The target here was a DUF721 domain-containing protein from Gammaproteobacteria, and the site posed a mixed chemical problem. Leu23, Met24, Leu27 and Ile30 of the target offered a greasy helical surface, which rewards buried hydrocarbon. Around it lay quite different neighbours: the acidic Asp19, the basic Arg26 and Lys34, the amide of Asn31, and a strand edge at Ile52 to Arg55 with its polar backbone. A binder had to cover the first without leaving the second unsatisfied.

Every structure and every effect on binding described here was computed by a structure prediction model that scored the interface; nothing was measured.

Target sequence: MAKKRPQTVNTILTDPNGDVQFLMHRLSTINALKEQLPKLLSANITKHCRVINLRSSTLVIAVNSSVWANKLRFMLPDLLSDFRTAGYSGLSKIEVVVQPE

The starting binder was a 93-residue helical minibinder that met the target mainly through its second and third helices.

Starting binder: SRKRRRAKRALREMKRALQRVDDSPIAIRIVIIAIRVLQSIIAKGLSKDQQEILIDLFEERMEKRIEQERNPKERRKARRLLRKAVRLLRRLI

This is the structural model for those sequences.
Amino acid sequence: MAKKRPQTVNTILTDPNGDVQFLMHRLSTINALKEQLPKLLSANITKHCRVINLRSSTLVIAVNSSVWANKLRFMLPDLLSDFRTAGYSGLSKIEVVVQPE
Amino acid sequence: SRKRRRAKRALREMKRALQRVDDSPIAIRIVIIAIRVLQSIIAKGLSKDQQEILIDLFEERMEKRIEQERNPKERRKARRLLRKAVRLLRRLI
Repeated sequence: MAKKRPQTVNTILTDPNGDVQFLMHRLSTINALKEQLPKLLSANITKHCRVINLRSSTLVIAVNSSVWANKLRFMLPDLLSDFRTAGYSGLSKIEVVVQPE
Repeated sequence: SRKRRRAKRALREMKRALQRVDDSPIAIRIVIIAIRVLQSIIAKGLSKDQQEILIDLFEERMEKRIEQERNPKERRKARRLLRKAVRLLRRLI
């Protein structure tokens, strides 16, 4: 059936657990992005920001207040470029939402 | 621990729900996936943030599958069940 290099995926093309595998893979990607964020931003900014979702190719970052949202929004073009350079070239957009902890 | 006890109670409640769901493929899928999500949270010791993210992803994915269901009665039933499952999962946080 599948001609791609057989790993675990080849035998699970009709896997009834494909939804769970999708969710866990997505979670792993989001965790990697969470670990990358503090490498790209200063600690002063990072402690007010958190990655909360990845929707398709849009990274969603929550901040604690509108002041921090405005500051982060000015930085988004550079931040997006940095993420793409760091290996996330499929990332097309970063959204900022105000969602206090 | 209290979180472990809540997780086991939620797992029992979800398994009971699976026994009660009629012959509805979408409703069965929602409950089965919710059970596996809960088991993953327990087995991997996910942090609060990771649990919240996973639950949001679960809800989003199931919403998309529900919208694909052509029978409006089945969509309403599935959405009600999804809300219950999400509520149970979020109590663990």

In the starting model, Leu54 and Leu57 of the binder covered the target's leucine-rich surface, while Arg29, Arg61 and Arg65 all formed salt bridges with target Asp19. This design was the first template, the reference against which each mutation was judged.

The first step combined Ile53Tyr and Met62Tyr, both on helix 3. Ile53 had packed against target Leu27 and Ile30, whereas Met62 had made only marginal contact with Asp19. The short version for the pair: likely much worse binding. The template was kept. The model no longer placed the binder confidently, so no new contacts can be read. Tyrosine's bulky ring may have fitted poorly where Ile53 had been, but the two mutations were not separated.

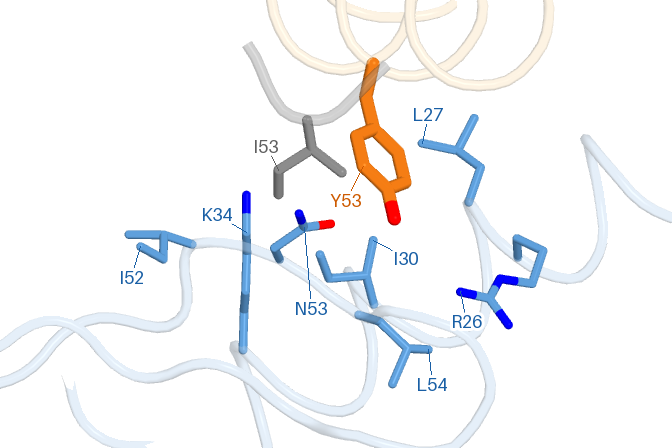
Close-up of Ile53Tyr, with the old side chain in gray, the new one in orange and target residues Arg26, Leu27, Ile30, Lys34, Ile52, Asn53 and Leu54 in blue. Each close-up shows one of several predicted models, with close polar atoms joined by dashes; only those that persist from model to model count as bonds in the text.

The second step placed an acid in the middle of the greasy surface: Leu54Glu, on helix 3. Leu54 had been in contact with target Leu23, Met24 and Leu27. Relative to the template, Leu54Glu made the binder a far poorer predicted binder of the target, and it was not carried forward. Again the model gave no reliable placement. The likely reason is that a charged carboxylate pays a heavy price for burial among hydrocarbon side chains.

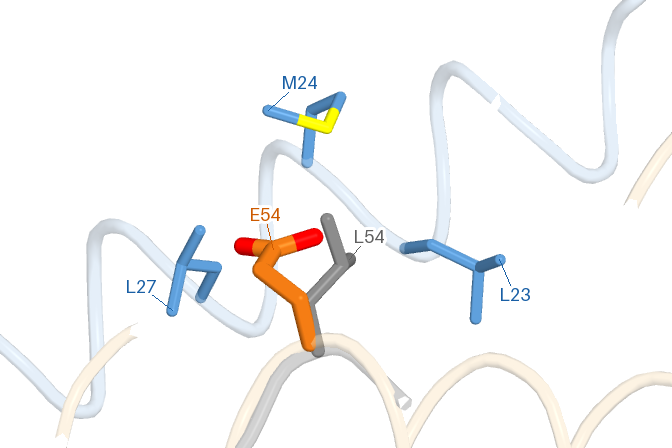
Close-up of Leu54Glu, laid onto the earlier design's pose, with target residues Leu23, Met24 and Leu27.

The third step was Ile33Arg, on helix 2. Ile33 had rested against target Asp19 and Val20, so the new side chain would bring a positive charge near an acid but also near a hydrophobic residue. For Ile33Arg, predicted affinity showed a loss, and the template stood. The binding pose could not be modelled with confidence. Asp19 already had three arginine partners, so a fourth positive charge probably offered little to offset the lost hydrophobic contact.

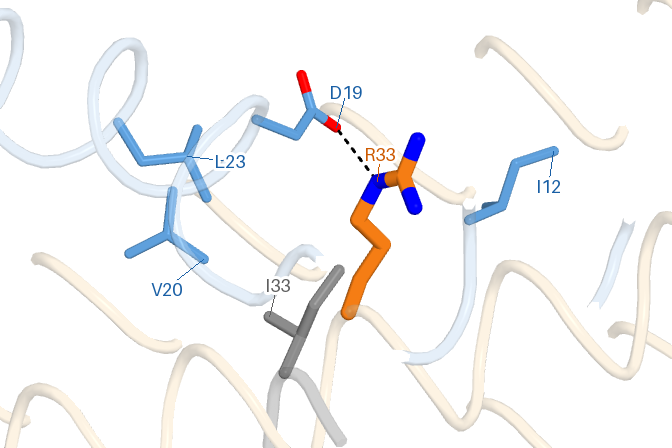
Close-up of Ile33Arg, with target residues Ile12, Asp19, Val20 and Leu23.

The fourth step, Arg65Tyr, replaced one of those three partners. On helix 3, Arg65 had both packed against Asp19 and formed a salt bridge with it. Following Arg65Tyr, predicted binding to the target was essentially unaltered, and the template was retained. Tyr65 packed on target Leu13 and Asp19 and hydrogen-bonded to Asp19. Elsewhere, binder Arg29 gained a hydrogen bond to the backbone of Leu13 and a contact with Thr14, and Ile33 reached Pro16. These gains plausibly balanced the lost salt bridge.

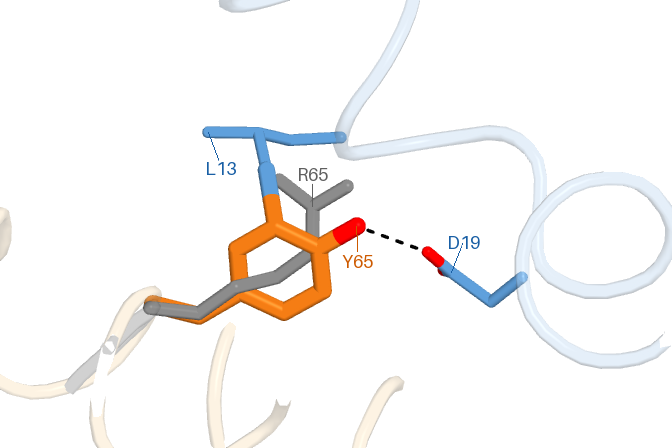
Close-up of Arg65Tyr, with the old binder laid onto the new pose and target residues Leu13 and Asp19.

The fifth step changed two hydrophobic residues at once: Leu46Phe, in the loop before helix 3, and Leu57Val, on helix 3. Leu46 had touched target Leu27; Leu57 had covered Arg26, Leu27 and Ile30. The short version for Leu46Phe with Leu57Val: likely no change. The template was not replaced. Phe46 kept its contact with Leu27, while Val57 touched Leu23 and Arg26, and binder Lys44 lost its contact with Met24. Both positions stayed hydrophobic, which may be why the effect was small, although the pair could hide opposing contributions.

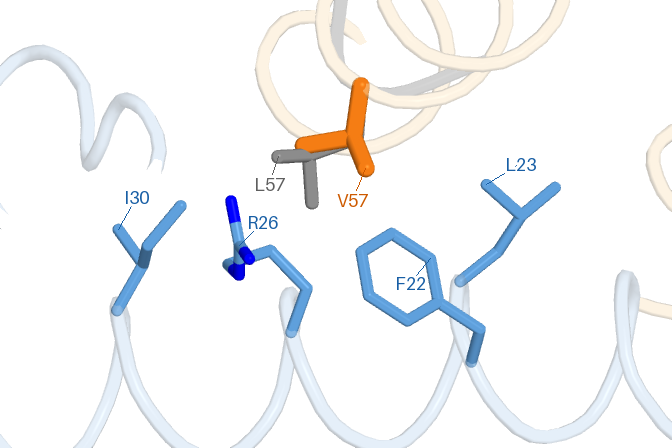
Close-up of Leu57Val, with the old binder laid onto the new pose and target residues Leu23, Phe22, Arg26 and Ile30.

The sixth step was Glu60Asn, on helix 3, where Glu60 had made only slight contact with target Asn53 and Arg55. Relative to the template, Glu60Asn made an approximately equivalent predicted binder of the target, and the template was left as it was. Asn60 had no lasting contact with the target. So little had been touched at this position that there was probably little to lose.

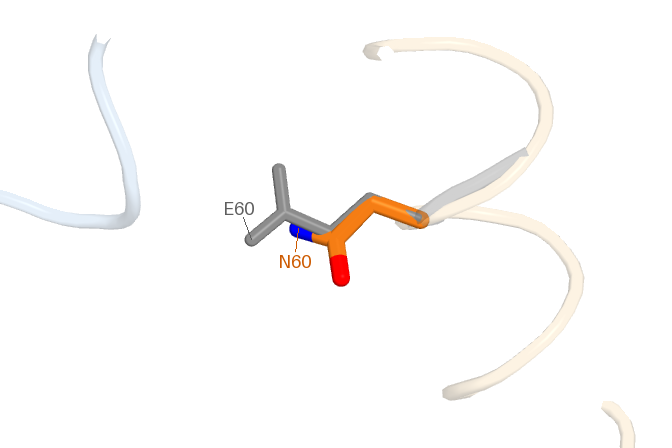
Close-up of Glu60Asn, with the old binder laid onto the new pose and no target residue near enough to be drawn.

The seventh step shortened an amide side chain on helix 3, Gln50Asn. Gln50 had packed against target Asn31. For Gln50Asn, predicted affinity showed a gain, and the mutant became the new template. Asn50 now met Leu27, and the whole pose shifted. Binder Ile32 gained Ile12, but Arg36 lost its hydrogen bond to Asn17 and Asp49 its salt bridge with Lys34. This tally does not plainly explain the improvement; the shorter side chain may have let the binder settle differently.

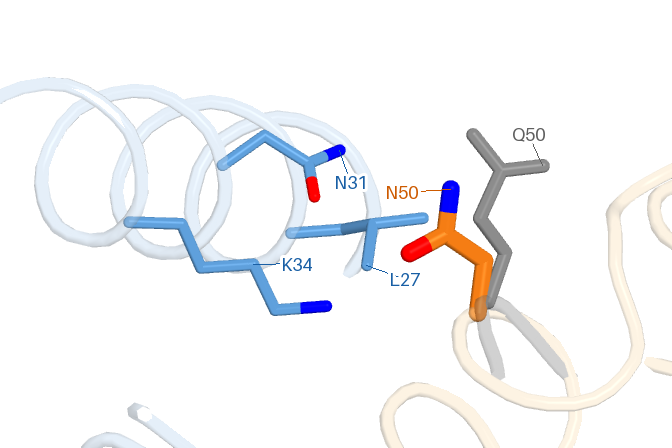
Close-up of Gln50Asn, with the old binder laid onto the new pose and target residues Leu27, Asn31 and Lys34.

The eighth step, Arg29Tyr, exchanged charge for an aromatic ring on helix 2. In the template Arg29 formed a salt bridge with target Asp19. Following Arg29Tyr, predicted binding to the target was more or less unaltered, so the Gln50Asn design remained the template. Tyr29 packed on Leu13, Asp15, Pro16 and Asp19, and hydrogen-bonded to Asp19 and to the backbone of Asp15. The pose moved as well: binder Ile32 and Ile33 gained Pro16 but gave up Ile12 and Asp19 respectively. The broad new contacts perhaps compensated for the lost ion pair.

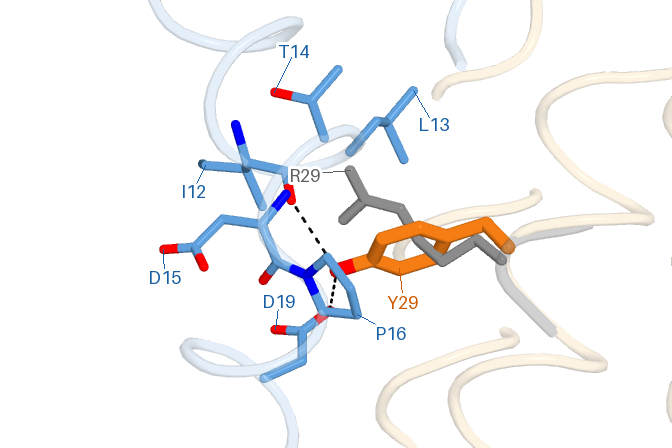
Close-up of Arg29Tyr, with the old binder laid onto the new pose and target residues Ile12, Leu13, Thr14, Asp15, Pro16 and Asp19.

The ninth step returned to position 65 on helix 3 with Arg65Phe, a ring with no polar group. Arg65 had been forming a salt bridge with Asp19. The short version for Arg65Phe: likely no real change. The template held. Phe65 only grazed target Ile12 and Asp19, and in the shifted pose binder Ile32 exchanged Ile12 for Pro16. With other basic residues nearby, Asp19 probably did not depend on Arg65 alone.

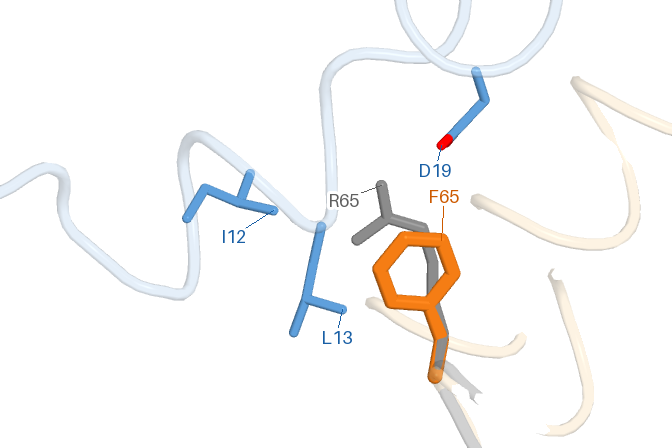
Close-up of Arg65Phe, with the old binder laid onto the new pose and target residues Ile12, Leu13 and Asp19.

The tenth step revisited position 53 on helix 3 with Ile53Asn, a small amide in place of a hydrocarbon side chain that had packed on target Leu27 and Ile30. Relative to the template, Ile53Asn made the binder a better predicted binder of the target, and it was carried forward. Asn53 kept its contact with Ile30 and hydrogen-bonded to the backbone of Ile52, although binder Lys44 lost Met24. A compact polar side chain seems to have suited the strand edge here.

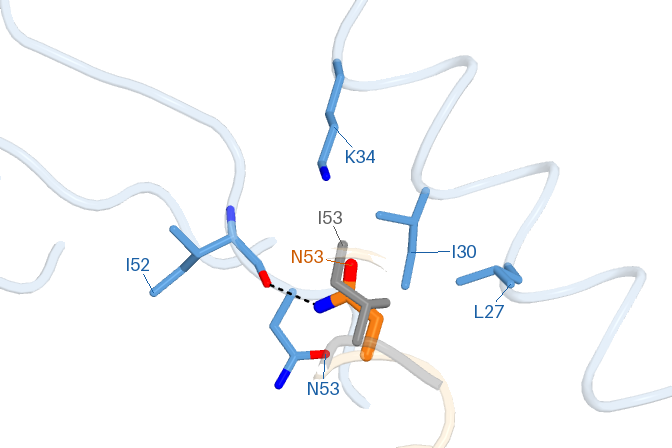
Close-up of Ile53Asn, with target residues Leu27, Ile30, Lys34, Ile52 and Asn53.

The eleventh step was Ile33Val, a slight trimming on helix 2, where Ile33 had been in contact with target Asp19 and Val20. For Ile33Val, predicted affinity stayed at rough parity, and the template was unchanged. Val33 touched Pro16 instead. The mutation preserved the hydrophobic character that Ile33Arg had removed, which may explain its mildness.

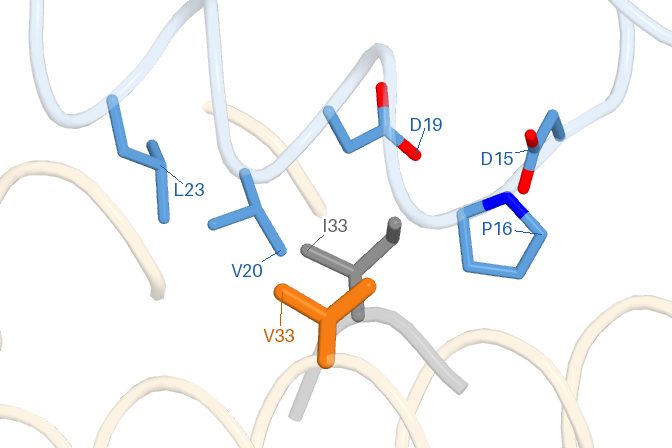
Close-up of Ile33Val, with target residues Asp15, Pro16, Asp19, Val20 and Leu23.

The twelfth step swapped opposite charges on helix 4: Glu74Lys and Lys77Glu. Neither residue had a steady contact with the target. Following this double mutation, predicted binding to the target was nearly unaltered, and the template stayed in place. Neither new side chain made a steady contact either, and the pair left the binder's net charge the same, so little effect would be expected.

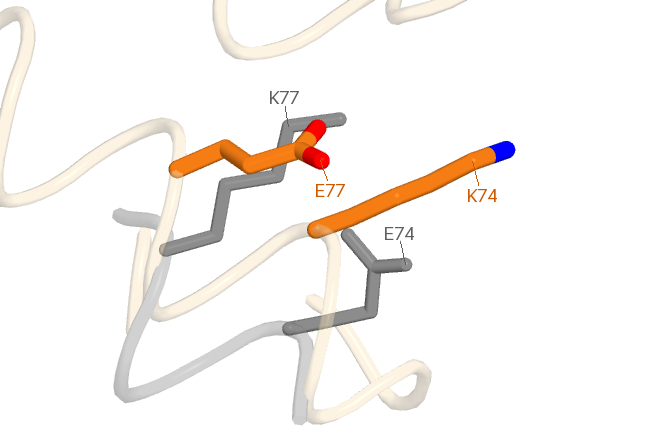
Close-up of Glu74Lys and Lys77Glu, with no target residue near enough to be drawn.

The thirteenth step, Arg36Lys, kept the positive charge on helix 2 but changed the group carrying it. Arg36 had hydrogen-bonded to the backbone of target Leu13 and packed against Val20. The short version for Arg36Lys: likely little or no change. The template was kept. Lys36 packed on Thr14 and Val20 without the hydrogen bond. The retained contact with Val20 may have softened that loss.

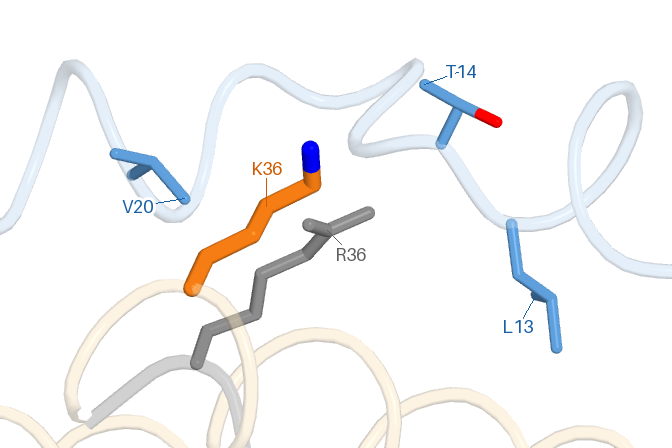
Close-up of Arg36Lys, with target residues Leu13, Thr14 and Val20.

The fourteenth step combined Arg29Tyr, on helix 2, with Arg65Lys, on helix 3. Both arginines had formed salt bridges with Asp19. Relative to the template, the pair made the binder a better predicted binder of the target, and both mutations were carried forward. Tyr29 packed on Leu13, Pro16 and Asp19, with hydrogen bonds to Asp19 and the backbone of Asp15. Lys65 kept the salt bridge, packed on Ile12 and hydrogen-bonded to its backbone. The pose shifted, bringing binder Ile26 to Leu13, Ile33 to Pro16 and Arg36 to Asn17, at the cost of some older contacts, including that of Met62 with Asp19. Aromatic contact and a retained charge may have complemented each other, but Arg65Lys was never tested alone, so the credit cannot be divided.

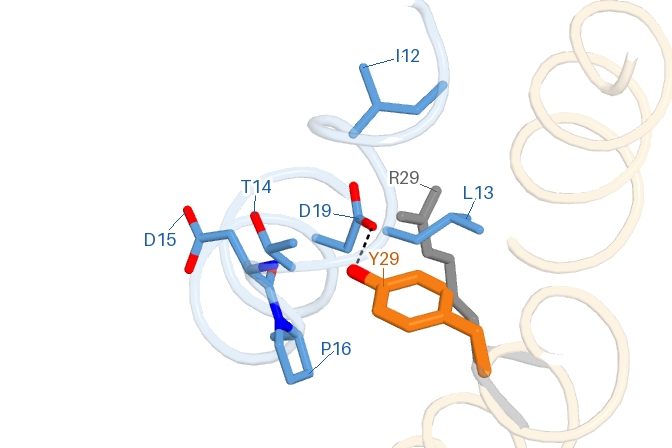
Close-up of Arg29Tyr, with the old binder laid onto the new pose and target residues Ile12, Leu13, Thr14, Asp15, Pro16 and Asp19.

The fifteenth step enlarged the new aromatic residue: Tyr29Trp. Tyr29 had the contacts just described. For Tyr29Trp, predicted affinity showed a large loss, and the template was retained. Trp29 still packed on Leu13, Pro16 and Asp19, added Thr14 and Asp15, and kept a hydrogen bond to Asp19. It lost the one to the backbone of Asp15, and binder Gln68 lost Ile12. The larger ring system probably fitted less well, though the contacts alone hardly account for so large a drop.

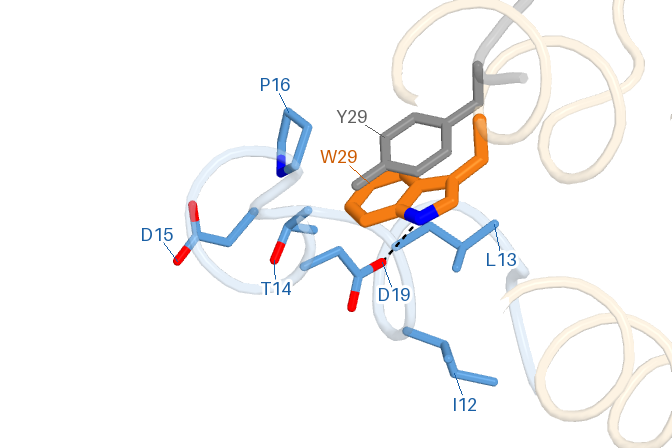
Close-up of Tyr29Trp, with target residues Ile12, Leu13, Thr14, Asp15, Pro16 and Asp19.

The sixteenth step paired Lys48Arg with Asp56Asn on helix 3. Lys48 had no steady contact with the target, and Asp56 only skimmed target Asn53. Following the double mutation, predicted binding to the target was reduced, and the template was not changed. Arg48 remained without a steady contact and Asn56 still just brushed Asn53. The contacts do not explain the loss, nor can it be assigned to either mutation.

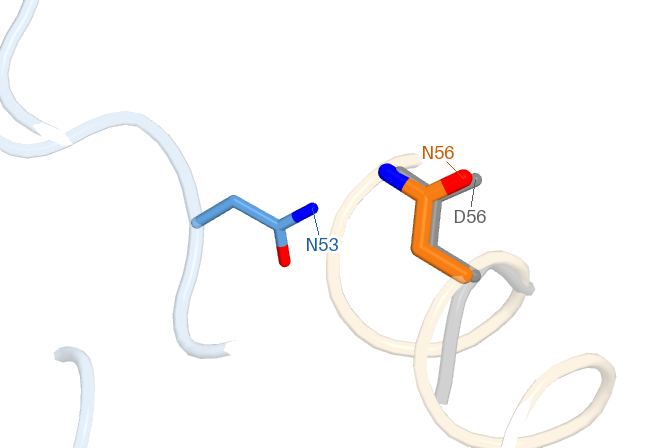
Close-up of Asp56Asn, with target residue Asn53.

The seventeenth step repeated Ile33Val on the newer template, in which Ile33 packed against Pro16 rather than Asp19 and Val20. The short version for Ile33Val this time: likely worse binding. The template stood. Val33 still met Pro16, while binder Tyr29 gained Asp15 and Asn53 gained Leu27. The smaller side chain may have filled the space less well in this pose, but the listed contacts do not show it.

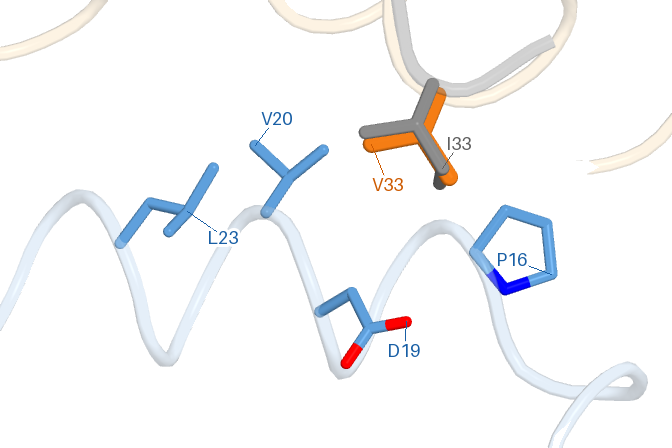
Close-up of Ile33Val in the newer template, with target residues Pro16, Asp19, Val20 and Leu23.

The overall best was therefore the design from the fourteenth step, carrying Arg29Tyr, Gln50Asn, Ile53Asn and Arg65Lys. It was predicted to bind far better than the starting binder, with a confidently modelled interface.

Final binder: SRKRRRAKRALREMKRALQRVDDSPIAIYIVIIAIRVLQSIIAKGLSKDNQENLIDLFEERMEKKIEQERNPKERRKARRLLRKAVRLLRRLI

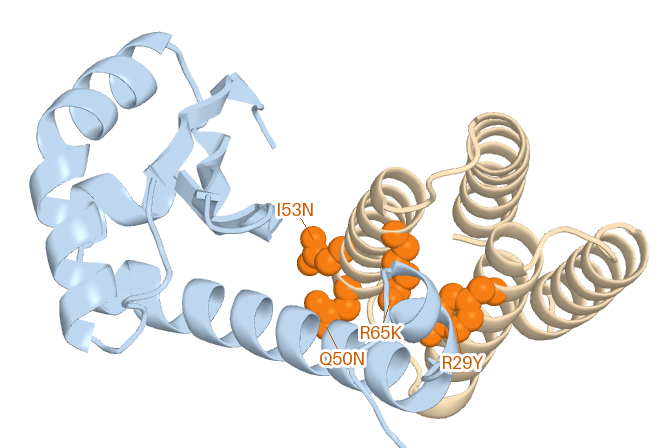
The whole final complex, with the target in pale blue, the binder in pale orange and the side chains that differ from the start as orange spheres.

The predictions favor a binder that treats this site as two neighbouring surfaces. Against target Leu23, Met24 and Leu27, position 54 should stay hydrophobic; a buried acid there was strongly disfavored. Position 57 also appears to call for a hydrophobic residue, although its valine variant was tested only alongside another change. Nearer the strand, compact amides were favored at positions 50 and 53, with Asn53 serving both Ile30 and the backbone of Ile52. Tyrosine at 53 should be approached with caution, since it failed only in company with Met62Tyr.

Around Asp19, Tyr29 and Lys65 were favored together, while tryptophan at 29 was strongly disfavored. Position 65 was tolerant, accepting tyrosine or phenylalanine at little predicted cost in earlier templates. Position 33 favored a hydrophobic side chain: arginine was disfavored, and valine went from neutral to worse as the surroundings changed. That last result carries the broadest lesson, that a mutation's predicted value belongs to its template as well as to its position.